Engineer: The target is a type II toxin-antitoxin system RatA family toxin from Nevskiaceae: MARVERSALLAFEPAQLLALVEDVERYPEFLPGCTSAAIEQRQGALVHARLGFRISGLSDSFATENLSRVEDDGAHALQMRLLRGPFRQLSGEWRFLPLGEGASKASLRVELDFGPRALESLFGGQMERAVAGVIAAFKARAEAIYGRR

The starting design is a 94-residue minibinder: SKLQKAIDKAPAEINKVLKSSGNEEPAIALIIFVFGRLGLIAEEEDEDEEEVEEKFRKLLIKFLEKMIEEFKKKGKNEEAEELLKQLKKLKEAQ

The two are predicted to dock like this:
């Protein structure tokens, strides 16, 4: 099981950031490598989403179960777990903690089981780069949509 | 077996990316996706875990050796050295 968590301070409200990560169907517009996105089911805050990806001429997809929540302290979160895809297990969580003055601490935690143990130690750094890249892509998207720095 | 057939095809997939790309990151991402699929096939076929791990380790060693060769040919010596460190760790884990 490979585990990565990265955080960034973003000049946006937790609700603004959660809205962007909930809007899965827009991911192909800005998330590098993402070629398609669809909602398969929706039951309140529980969503089944399918994401398609293309990397260097190879295409694959995975589906996740996403659950959004807002906590009493103002923290906003979206949990994800793998329903099907090219991995043994995948889970993740976005958390957006209010810092006041229109700012948030945005965190993305990802846990991935490749299956083969040989891969986990070799590719942990690639997961860290990927997670940081996803945070950067969402930051850039928030800037494009909401405008403020 | 279905697993062995998939293992036999994996080198051609990786080699295409290595020849068409001078960058390490697309090739490593492809290796992650390829080995993820192989792991699912092995689990679905109820293959012996230690045998599967040994096959995957040997295949990964071959891929890293090929990547190091290609990066050296293209003058990307720093990237090749980083891959060499990873290759050594993988061989020492035996």
């Amino acid at each position: 099981m490979a585990r990565v968590e990265r955080s960034a301070l973003l000049a946006f409200e937790p609700a603004q950031l959660l809205a962007l990560v909930e809007d899965v169907e827009r991911y192909p517009e800005f998330l590098p490598g993402c070629t398609s996105a669809a909602i398969e089911q929706r039951q309140g805050a529980l969503v089944h989403a399918r994401l398609g990806f293309r990397i260097s001429g190879l295409s694959d997809s995975f589906a996740t179960e996403n659950l959004s929540r807002v906590e009493d302290d103002g923290a906003h979160a979206l949990q994800m777990r793998l329903l099907r895809g090219p991995f043994r297990q995948l889970s993740g969580e976005w958390r957006f903690l209010p810092l006041g003055e229109g700012a948030s601490k945005a965190s993305l935690r990802v846990e991935l089981d490749f299956g083969p143990r040989a891969l986990e130690s070799l590719f942990g750094g690639q997961m860290e780069r990927a997670v940081a890249g996803v945070i950067a892509a969402f930051k850039a998207r928030a800037e494009a949509i909401y405008g403020r720095r | 077996s279905k697993l062995q057939k998939a293992i036999d095809k994996a080198p051609a997939e990786i080699n295409k990316v290595l020849k068409s790309s001078g960058n390490e990151e697309p090739a490593i991402a492809l290796i992650i996706f390829v080995f993820g699929r192989l792991g699912l096939i092995a689990e679905e076929e109820d293959e012996d875990e230690e045998e599967v791990e040994e096959k995957f380790r040997k295949l990964l060693i071959k891929f890293l050796e090929k990547m190091i060769e290609e990066f050296k040919k293209k003058g990307k010596n720093e990237e090749a050295e980083e891959l060499l460190k990873q290759l050594k760790k993988l061989k020492e884990a035996q």

What does the site look like?

Analyst: The target's strands supply Phe53, Ile55, Leu58, Asp60 and Arg88, and its loops supply Pro86, Phe87, Phe114 and Pro116. A helical stretch from Arg117 to Arg129 mixes nonpolar Leu119, Leu122, Phe123 and Met127 with polar Glu120 and Gln126. All structures and binding effects here are computed estimates that only experiments could confirm.

Engineer: The starting design is the template until a variant beats it. What do E43G, F56W and L64K do together?

Analyst: Binder Glu43 is in helix 2, and Phe56 and Leu64 are in helix 3. The template has no reliable placement on the target, so their contacts are unknown. The variant is computed to be unfavorable. It cannot be placed either, leaving the result unexplained.

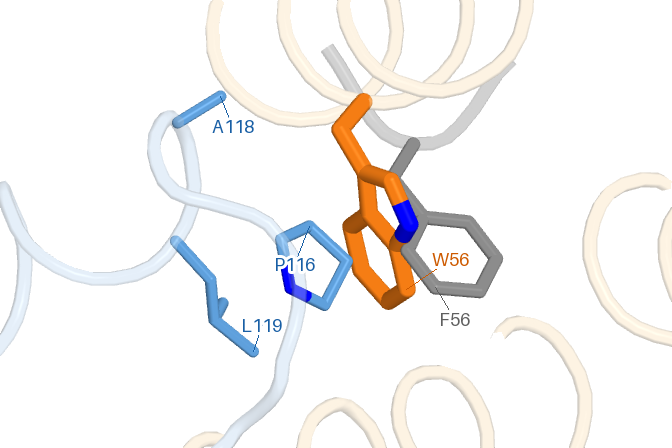
F56W is shown with target Pro116, Ala118 and Leu119, with the old side chain gray, the new one orange and target residues blue. The close-ups each come from a single predicted structure, whose polar contacts are dashed; the discussion ignores those that don't recur across predictions.

Engineer: What about R37F with L40Q?

Analyst: These replacements in helix 2 exchange a charge for a ring and a leucine for an amide, at positions with no known partners. The pair is predicted to weaken binding. The docking stays uncertain, so contacts offer no reason.

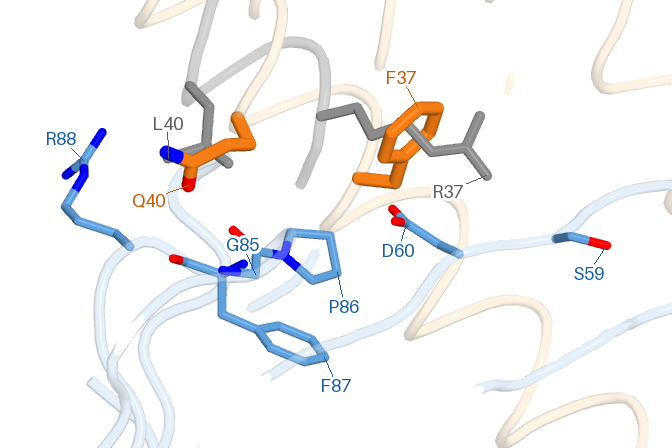
R37F and L40Q are shown with target Ser59, Asp60, Pro86, Phe87 and Arg88.

Engineer: And F56R alone?

Analyst: Binder Phe56, still without assignable contacts, becomes positively charged. This variant is inferior by the score. Losing a nonpolar side chain might disturb the binder's own packing, but without a settled complex that is a guess.

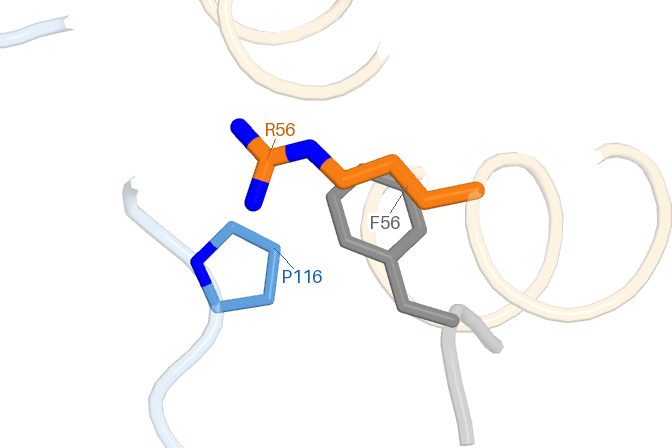
F56R is shown with target Pro116.

Engineer: How do I32V and Q86E fare?

Analyst: One shortens Ile32 in binder helix 2, and the other makes Gln86 in helix 4 acidic. Neither has a known partner. Predicted binding is essentially unchanged, no dependable placement emerges, and the template stays.

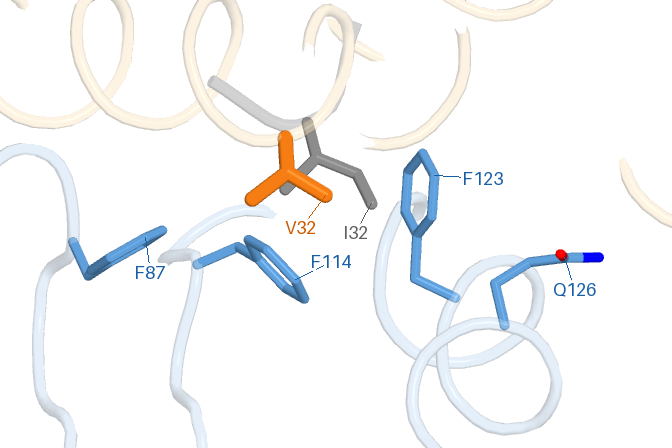
I32V is shown with target Phe87, Phe114, Phe123 and Gln126.

Engineer: What happens with L40G?

Analyst: This removes the side chain of binder Leu40, whose contacts are undefined. The variant is about level by the score and is not kept. Glycine usually destabilizes a helix, but with the docking still unresolved, little can be concluded.

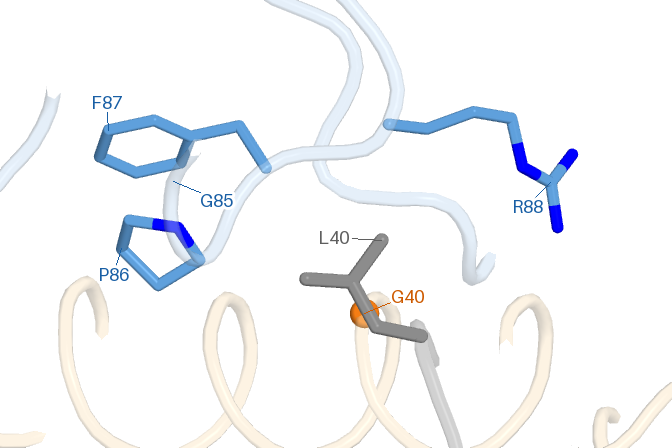
L40G is shown with target Gly85, Pro86, Phe87 and Arg88.

Engineer: What does Q86K do?

Analyst: Binder Gln86, with no established contacts, takes a positive charge this time. The replacement is computed to be favorable and enters the template. The binder now has a credible placement, with Lys86 lying against target Leu122 and hydrogen bonding to its backbone. Lysine can donate to a backbone carbonyl, which the earlier glutamate cannot, and that may help locate helix 4.

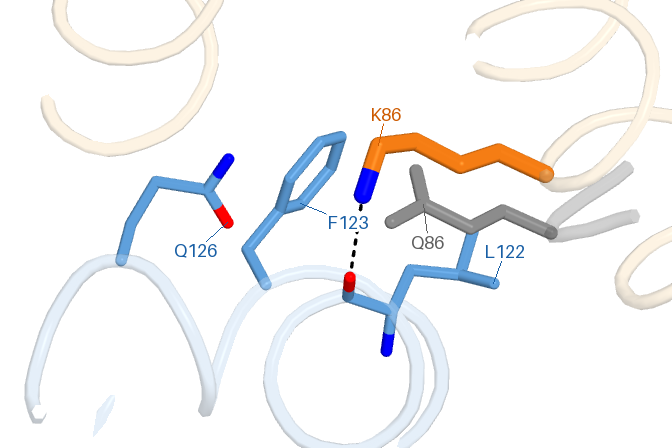
Q86K is shown with target Leu122, Phe123 and Gln126.

Engineer: And P26D?

Analyst: Binder Pro26, near the start of helix 2, only grazes target Ile55 and Ser56. The variant is superior by the score and becomes the template. Asp26 grazes the same pair, so contacts do not explain the gain. Aspartate may suit the positive end of the helix dipole.

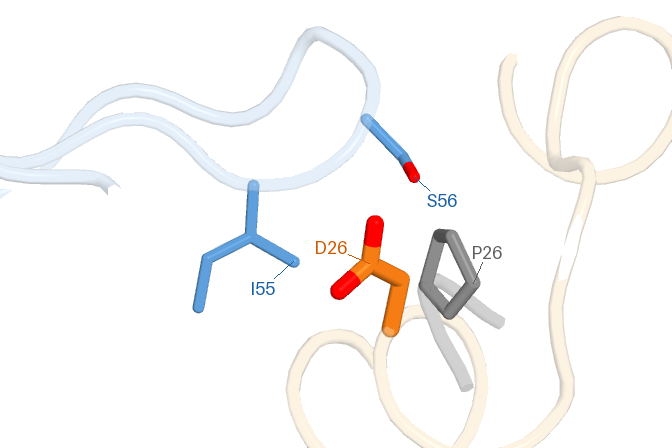
P26D is shown with target Ile55 and Ser56.

Engineer: What about E25D, I32L, F33I and G39Y, all in helix 2?

Analyst: Binder Glu25 forms a salt bridge with target Arg129, and Ile32 rests on target Phe114 and Phe123. Binder Phe33 covers target Phe53, Ile55, Leu58, Pro86 and Phe87, while Gly39 scarcely reaches target Pro116. The set is predicted to strengthen binding and is carried forward.

Asp25 keeps the bridge and adds target Gln126, Leu32 keeps both rings, and Ile33 trades target Ile55 for Asp60. Tyr39 lies against target Arg88 and hydrogen bonds to it, while binder Glu43 loses its bridge there. Binder Arg37 gains target Leu58 and the Ser59 backbone. The helix may sit better, but no single replacement can be credited.

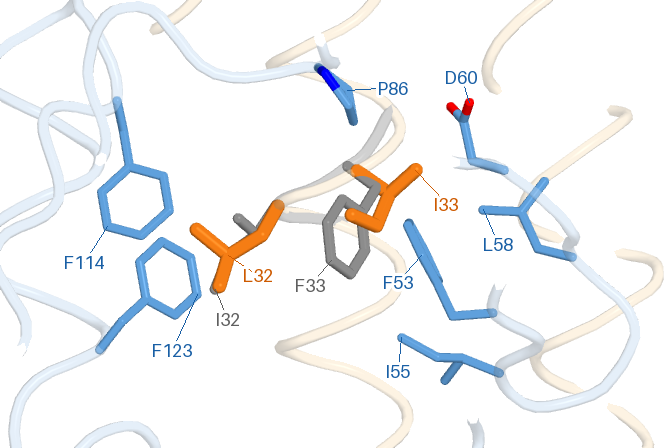
F33I and I32L are shown with target Phe53, Leu58, Pro86, Phe114 and Phe123.

Engineer: What follows from E24R, D26F, I33F and Y39V?

Analyst: Binder Glu24 brushes target Gln126, and Asp26 now rests on target Ile55. Ile33 occupies the patch around target Phe53, and Tyr39 holds target Arg88. The combination is computed to be strongly unfavorable, and a reliable placement is lost. Added bulk, altered charge or the missing tyrosine hydrogen bond could each contribute.

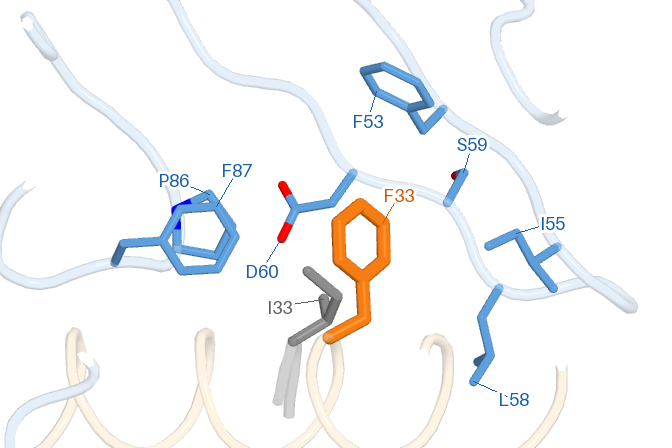
I33F is shown with target Phe53, Ile55, Leu58, Pro86 and Phe87.

Engineer: And E24R with only E13D?

Analyst: Glu13 in binder helix 1 has no lasting target contact, and Glu24 has just its light touch on target Gln126. This pair is predicted to weaken binding. Asp13 stays uninvolved, while Arg24 comes close to target Arg129. Repulsion is a plausible cause, and contacts from binder helix 3 to target Ala118 and Leu122 also disappear.

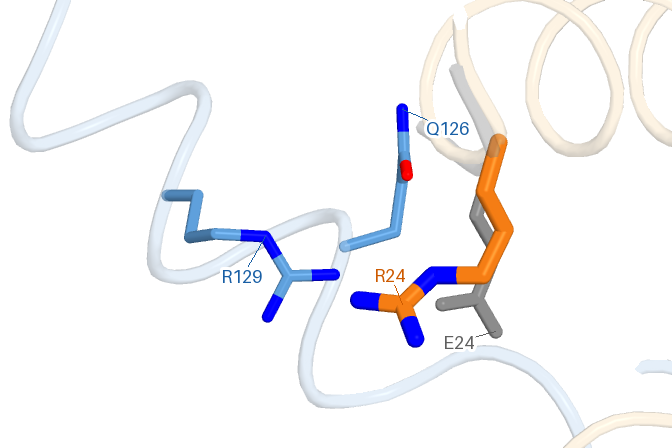
E24R is shown with target Gln126 and Arg129.

Engineer: How about A29F and L32R?

Analyst: In helix 2, Ala29 touches target Ile55, and Leu32 lies against target Phe114 and Phe123. By the score the variant is superior, and both replacements join the template.

Binder Phe29 reaches target Ile55, Phe114, Gln126, Met127 and Ala130. Binder Arg32 runs along target Phe114 and Met127, forms a salt bridge with Glu120, and hydrogen bonds to Gln126 and the Phe123 backbone. Arginine seems to suit this mixed surface, since its stem can pack while its tip finds polar partners, though the new ring may matter as much.

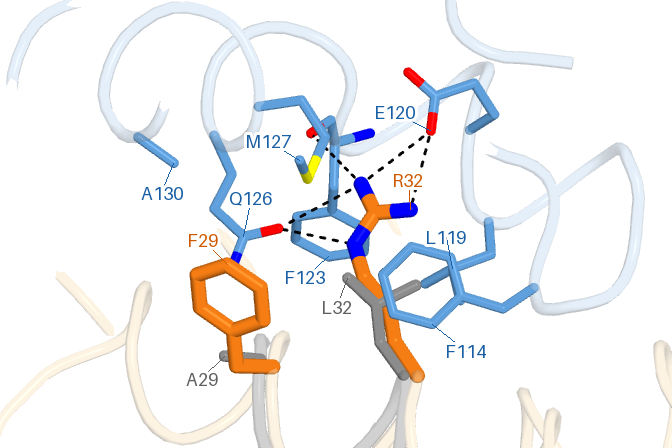
L32R and A29F are shown with target Phe114, Glu120, Phe123, Gln126 and Met127.

Engineer: What does F56R do in this template?

Analyst: Binder Phe56 now sits against target Pro116. The replacement is predicted to weaken binding greatly. Arg56 only skims target Gly115 and Pro116, and farther away binder Asp25 loses its backbone hydrogen bond to target Gln126. A long charged side chain probably fits poorly against the proline ring and shifts the binder.

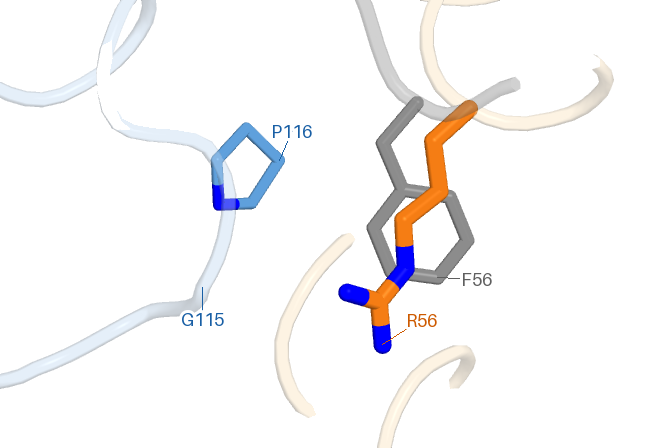
F56R is shown with target Gly115 and Pro116.

Engineer: And G36S?

Analyst: Gly36 in binder helix 2 lies just within reach of target Pro86, Phe87 and Phe114. Serine is computed to be unfavorable. It hydrogen bonds to the backbone of target Pro86 and Arg88 and meets both phenylalanines, but binder Arg37 loses target Leu58 and Ser59. Even a small side chain may push the helix away, so local gains can cost contacts elsewhere.

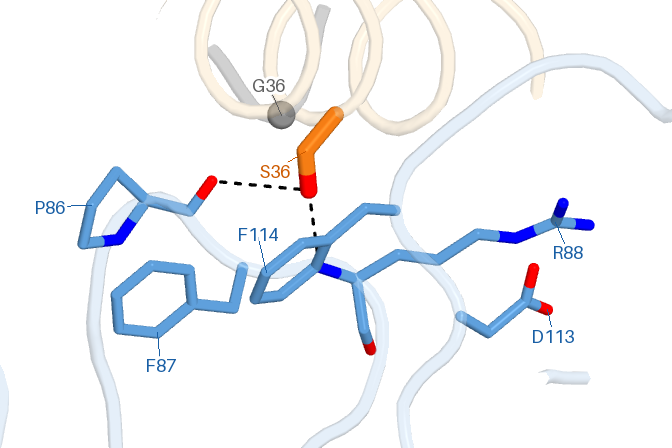
G36S is shown with target Pro86, Phe87, Arg88 and Phe114.

Engineer: What about S21N with F56Y?

Analyst: Ser21, in a binder loop, brushes target Ser56, and binder Phe56 rests on target Pro116. The variant is inferior by the score. Asn21 remains marginal, Tyr56 hardly meets the proline, and binder Phe29 moves from target Phe114 to Phe53. The added hydroxyl may be unwelcome at a nonpolar contact, although its effect is not isolated.

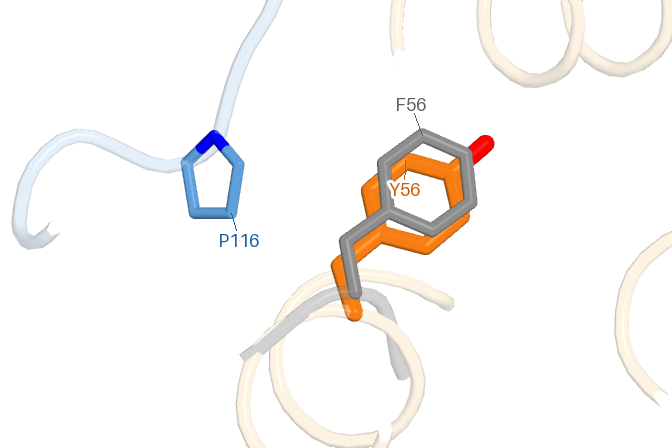
F56Y is shown with target Pro116.

Engineer: How do I28L, Y39R, F56N and L83A fare?

Analyst: Binder Ile28 contacts target Phe123 and Gln126, and Leu83 in helix 4 shares that Phe123. Binder Tyr39 and Phe56 meet target Arg88 and Pro116, respectively. Together the replacements are computed to be highly unfavorable, and the docking becomes uncertain. Reduced nonpolar packing and an arginine facing target Arg88 are both possible causes.

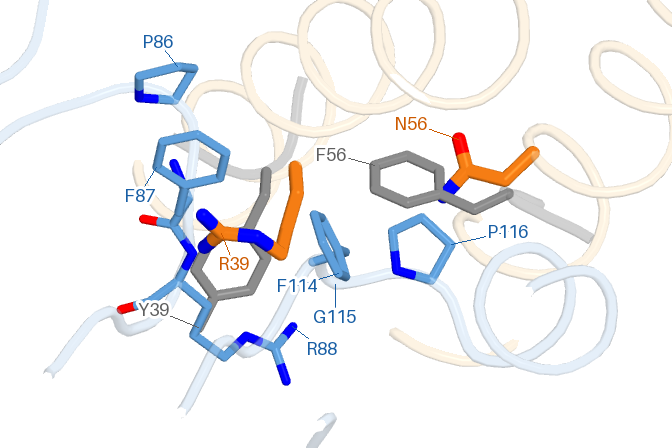
Y39R and F56N are shown with target Phe87, Arg88, Phe114 and Pro116.

Engineer: And S21Q, R32Y, V34W and L90M?

Analyst: Binder Ser21 and Val34 lightly touch target Ser56 and Leu58, respectively. Arg32 holds its network around target Glu120, and Leu90 in helix 4 meets target Leu122. This variant is far inferior by the score.

Gln21 has no steady partner, Trp34 rests on target Leu58, and Met90 keeps target Leu122. Tyr32 retains only target Phe114. Losing the arginine's salt bridge and hydrogen bonds is a likely cost, though the other replacements may contribute.

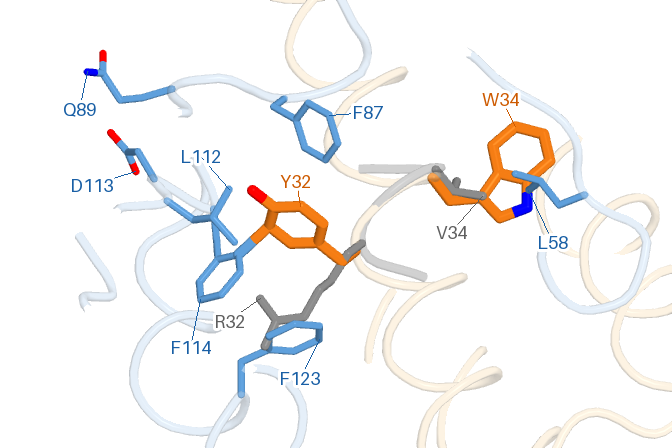
R32Y and V34W are shown with target Leu58, Phe87, Phe114 and Phe123.

Engineer: What about V17L, E24Y and F56A?

Analyst: Val17 in binder helix 1 touches target Gly57, Glu24 now lies against target Phe123, and Phe56 against target Pro116. The set is predicted to strengthen binding and becomes the template.

Leu17 adds target Leu58, Tyr24 merely grazes target Phe123 and Arg129, and Ala56 still meets the proline. Binder Gly36 gains a backbone-to-backbone hydrogen bond with target Phe114, while binder Phe35 and Tyr39 gain target Leu119 and Pro116, respectively. A small nonpolar residue at 56 may let helix 2 settle closer, but the three effects cannot be separated.

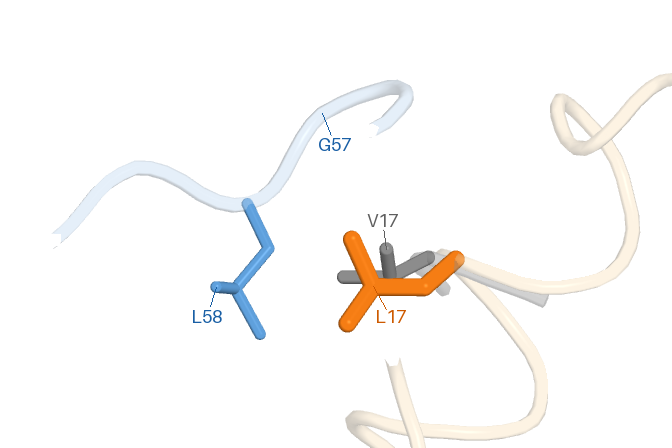
V17L is shown with target Gly57 and Leu58.

Engineer: What do G36F and E53W do?

Analyst: Binder Gly36 makes that backbone bond to target Phe114, and Glu53 in helix 3 lies against target Arg117. The pair is predicted to weaken binding sharply, and no trustworthy placement remains. A ring at 36 probably blocks the close approach, consistent with the serine result, although the tryptophan may also interfere.

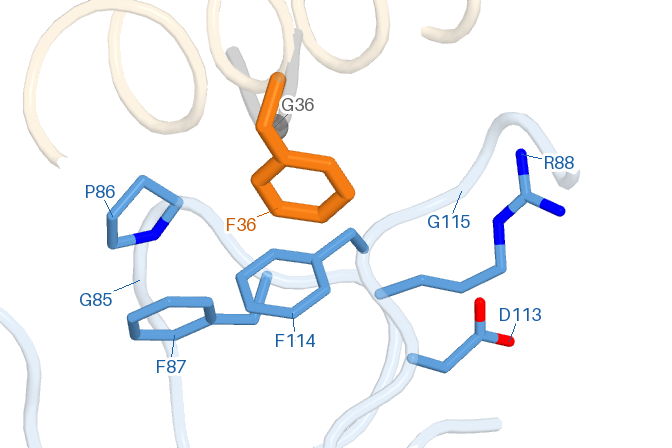
G36F is shown with target Pro86, Phe87, Arg88, Phe114 and Gly115.

Engineer: Which design is best overall?

Analyst: It is the template carrying V17L, E24Y, E25D, P26D, A29F, I32R, F33I, G39Y, F56A and Q86K. It is far superior to the start by the score, and its interface is predicted with confidence. Its sequence is: SKLQKAIDKAPAEINKLLKSSGNYDDAIFLIRIVFGRLYLIAEEEDEDEEEVEEKARKLLIKFLEKMIEEFKKKGKNEEAEELLKKLKKLKEAQ

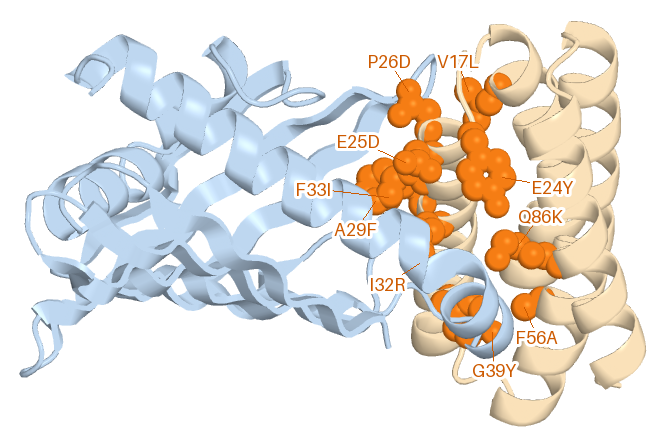
The final complex is shown with the target pale blue, the binder pale orange and side chains that differ from the start as orange spheres.

Engineer: What does this target want from a binder?

Analyst: The predictions favor an interface carried by helix 2. Nonpolar side chains at binder positions 29, 30 and 33 cover the patch of target Phe53, Ile55 and Leu58, with Leu17 alongside. Those at 28, 31 and 35, supported by binder leucines 60, 64, 83 and 90, cover target Leu119, Leu122 and Phe123.

Among polar contacts, they favor binder Lys86 at the target's Leu122 backbone and, on evidence from combined replacements, Arg32 facing target Glu120. Binder Asp25 pairs with target Arg129, Arg37 with target Asp60, and Glu43 and Glu49 with target Arg88, where binder Tyr39 also rests. Aspartate is preferred to proline at binder position 26.

Near target Phe114 and Pro116, the predictions favor glycine at 36 and a nonpolar residue at 56, where alanine suffices. They argue against a side chain at 36, a charged or polar residue at 56 and, less certainly, positive charges at 24 and 39 beside the target's arginines.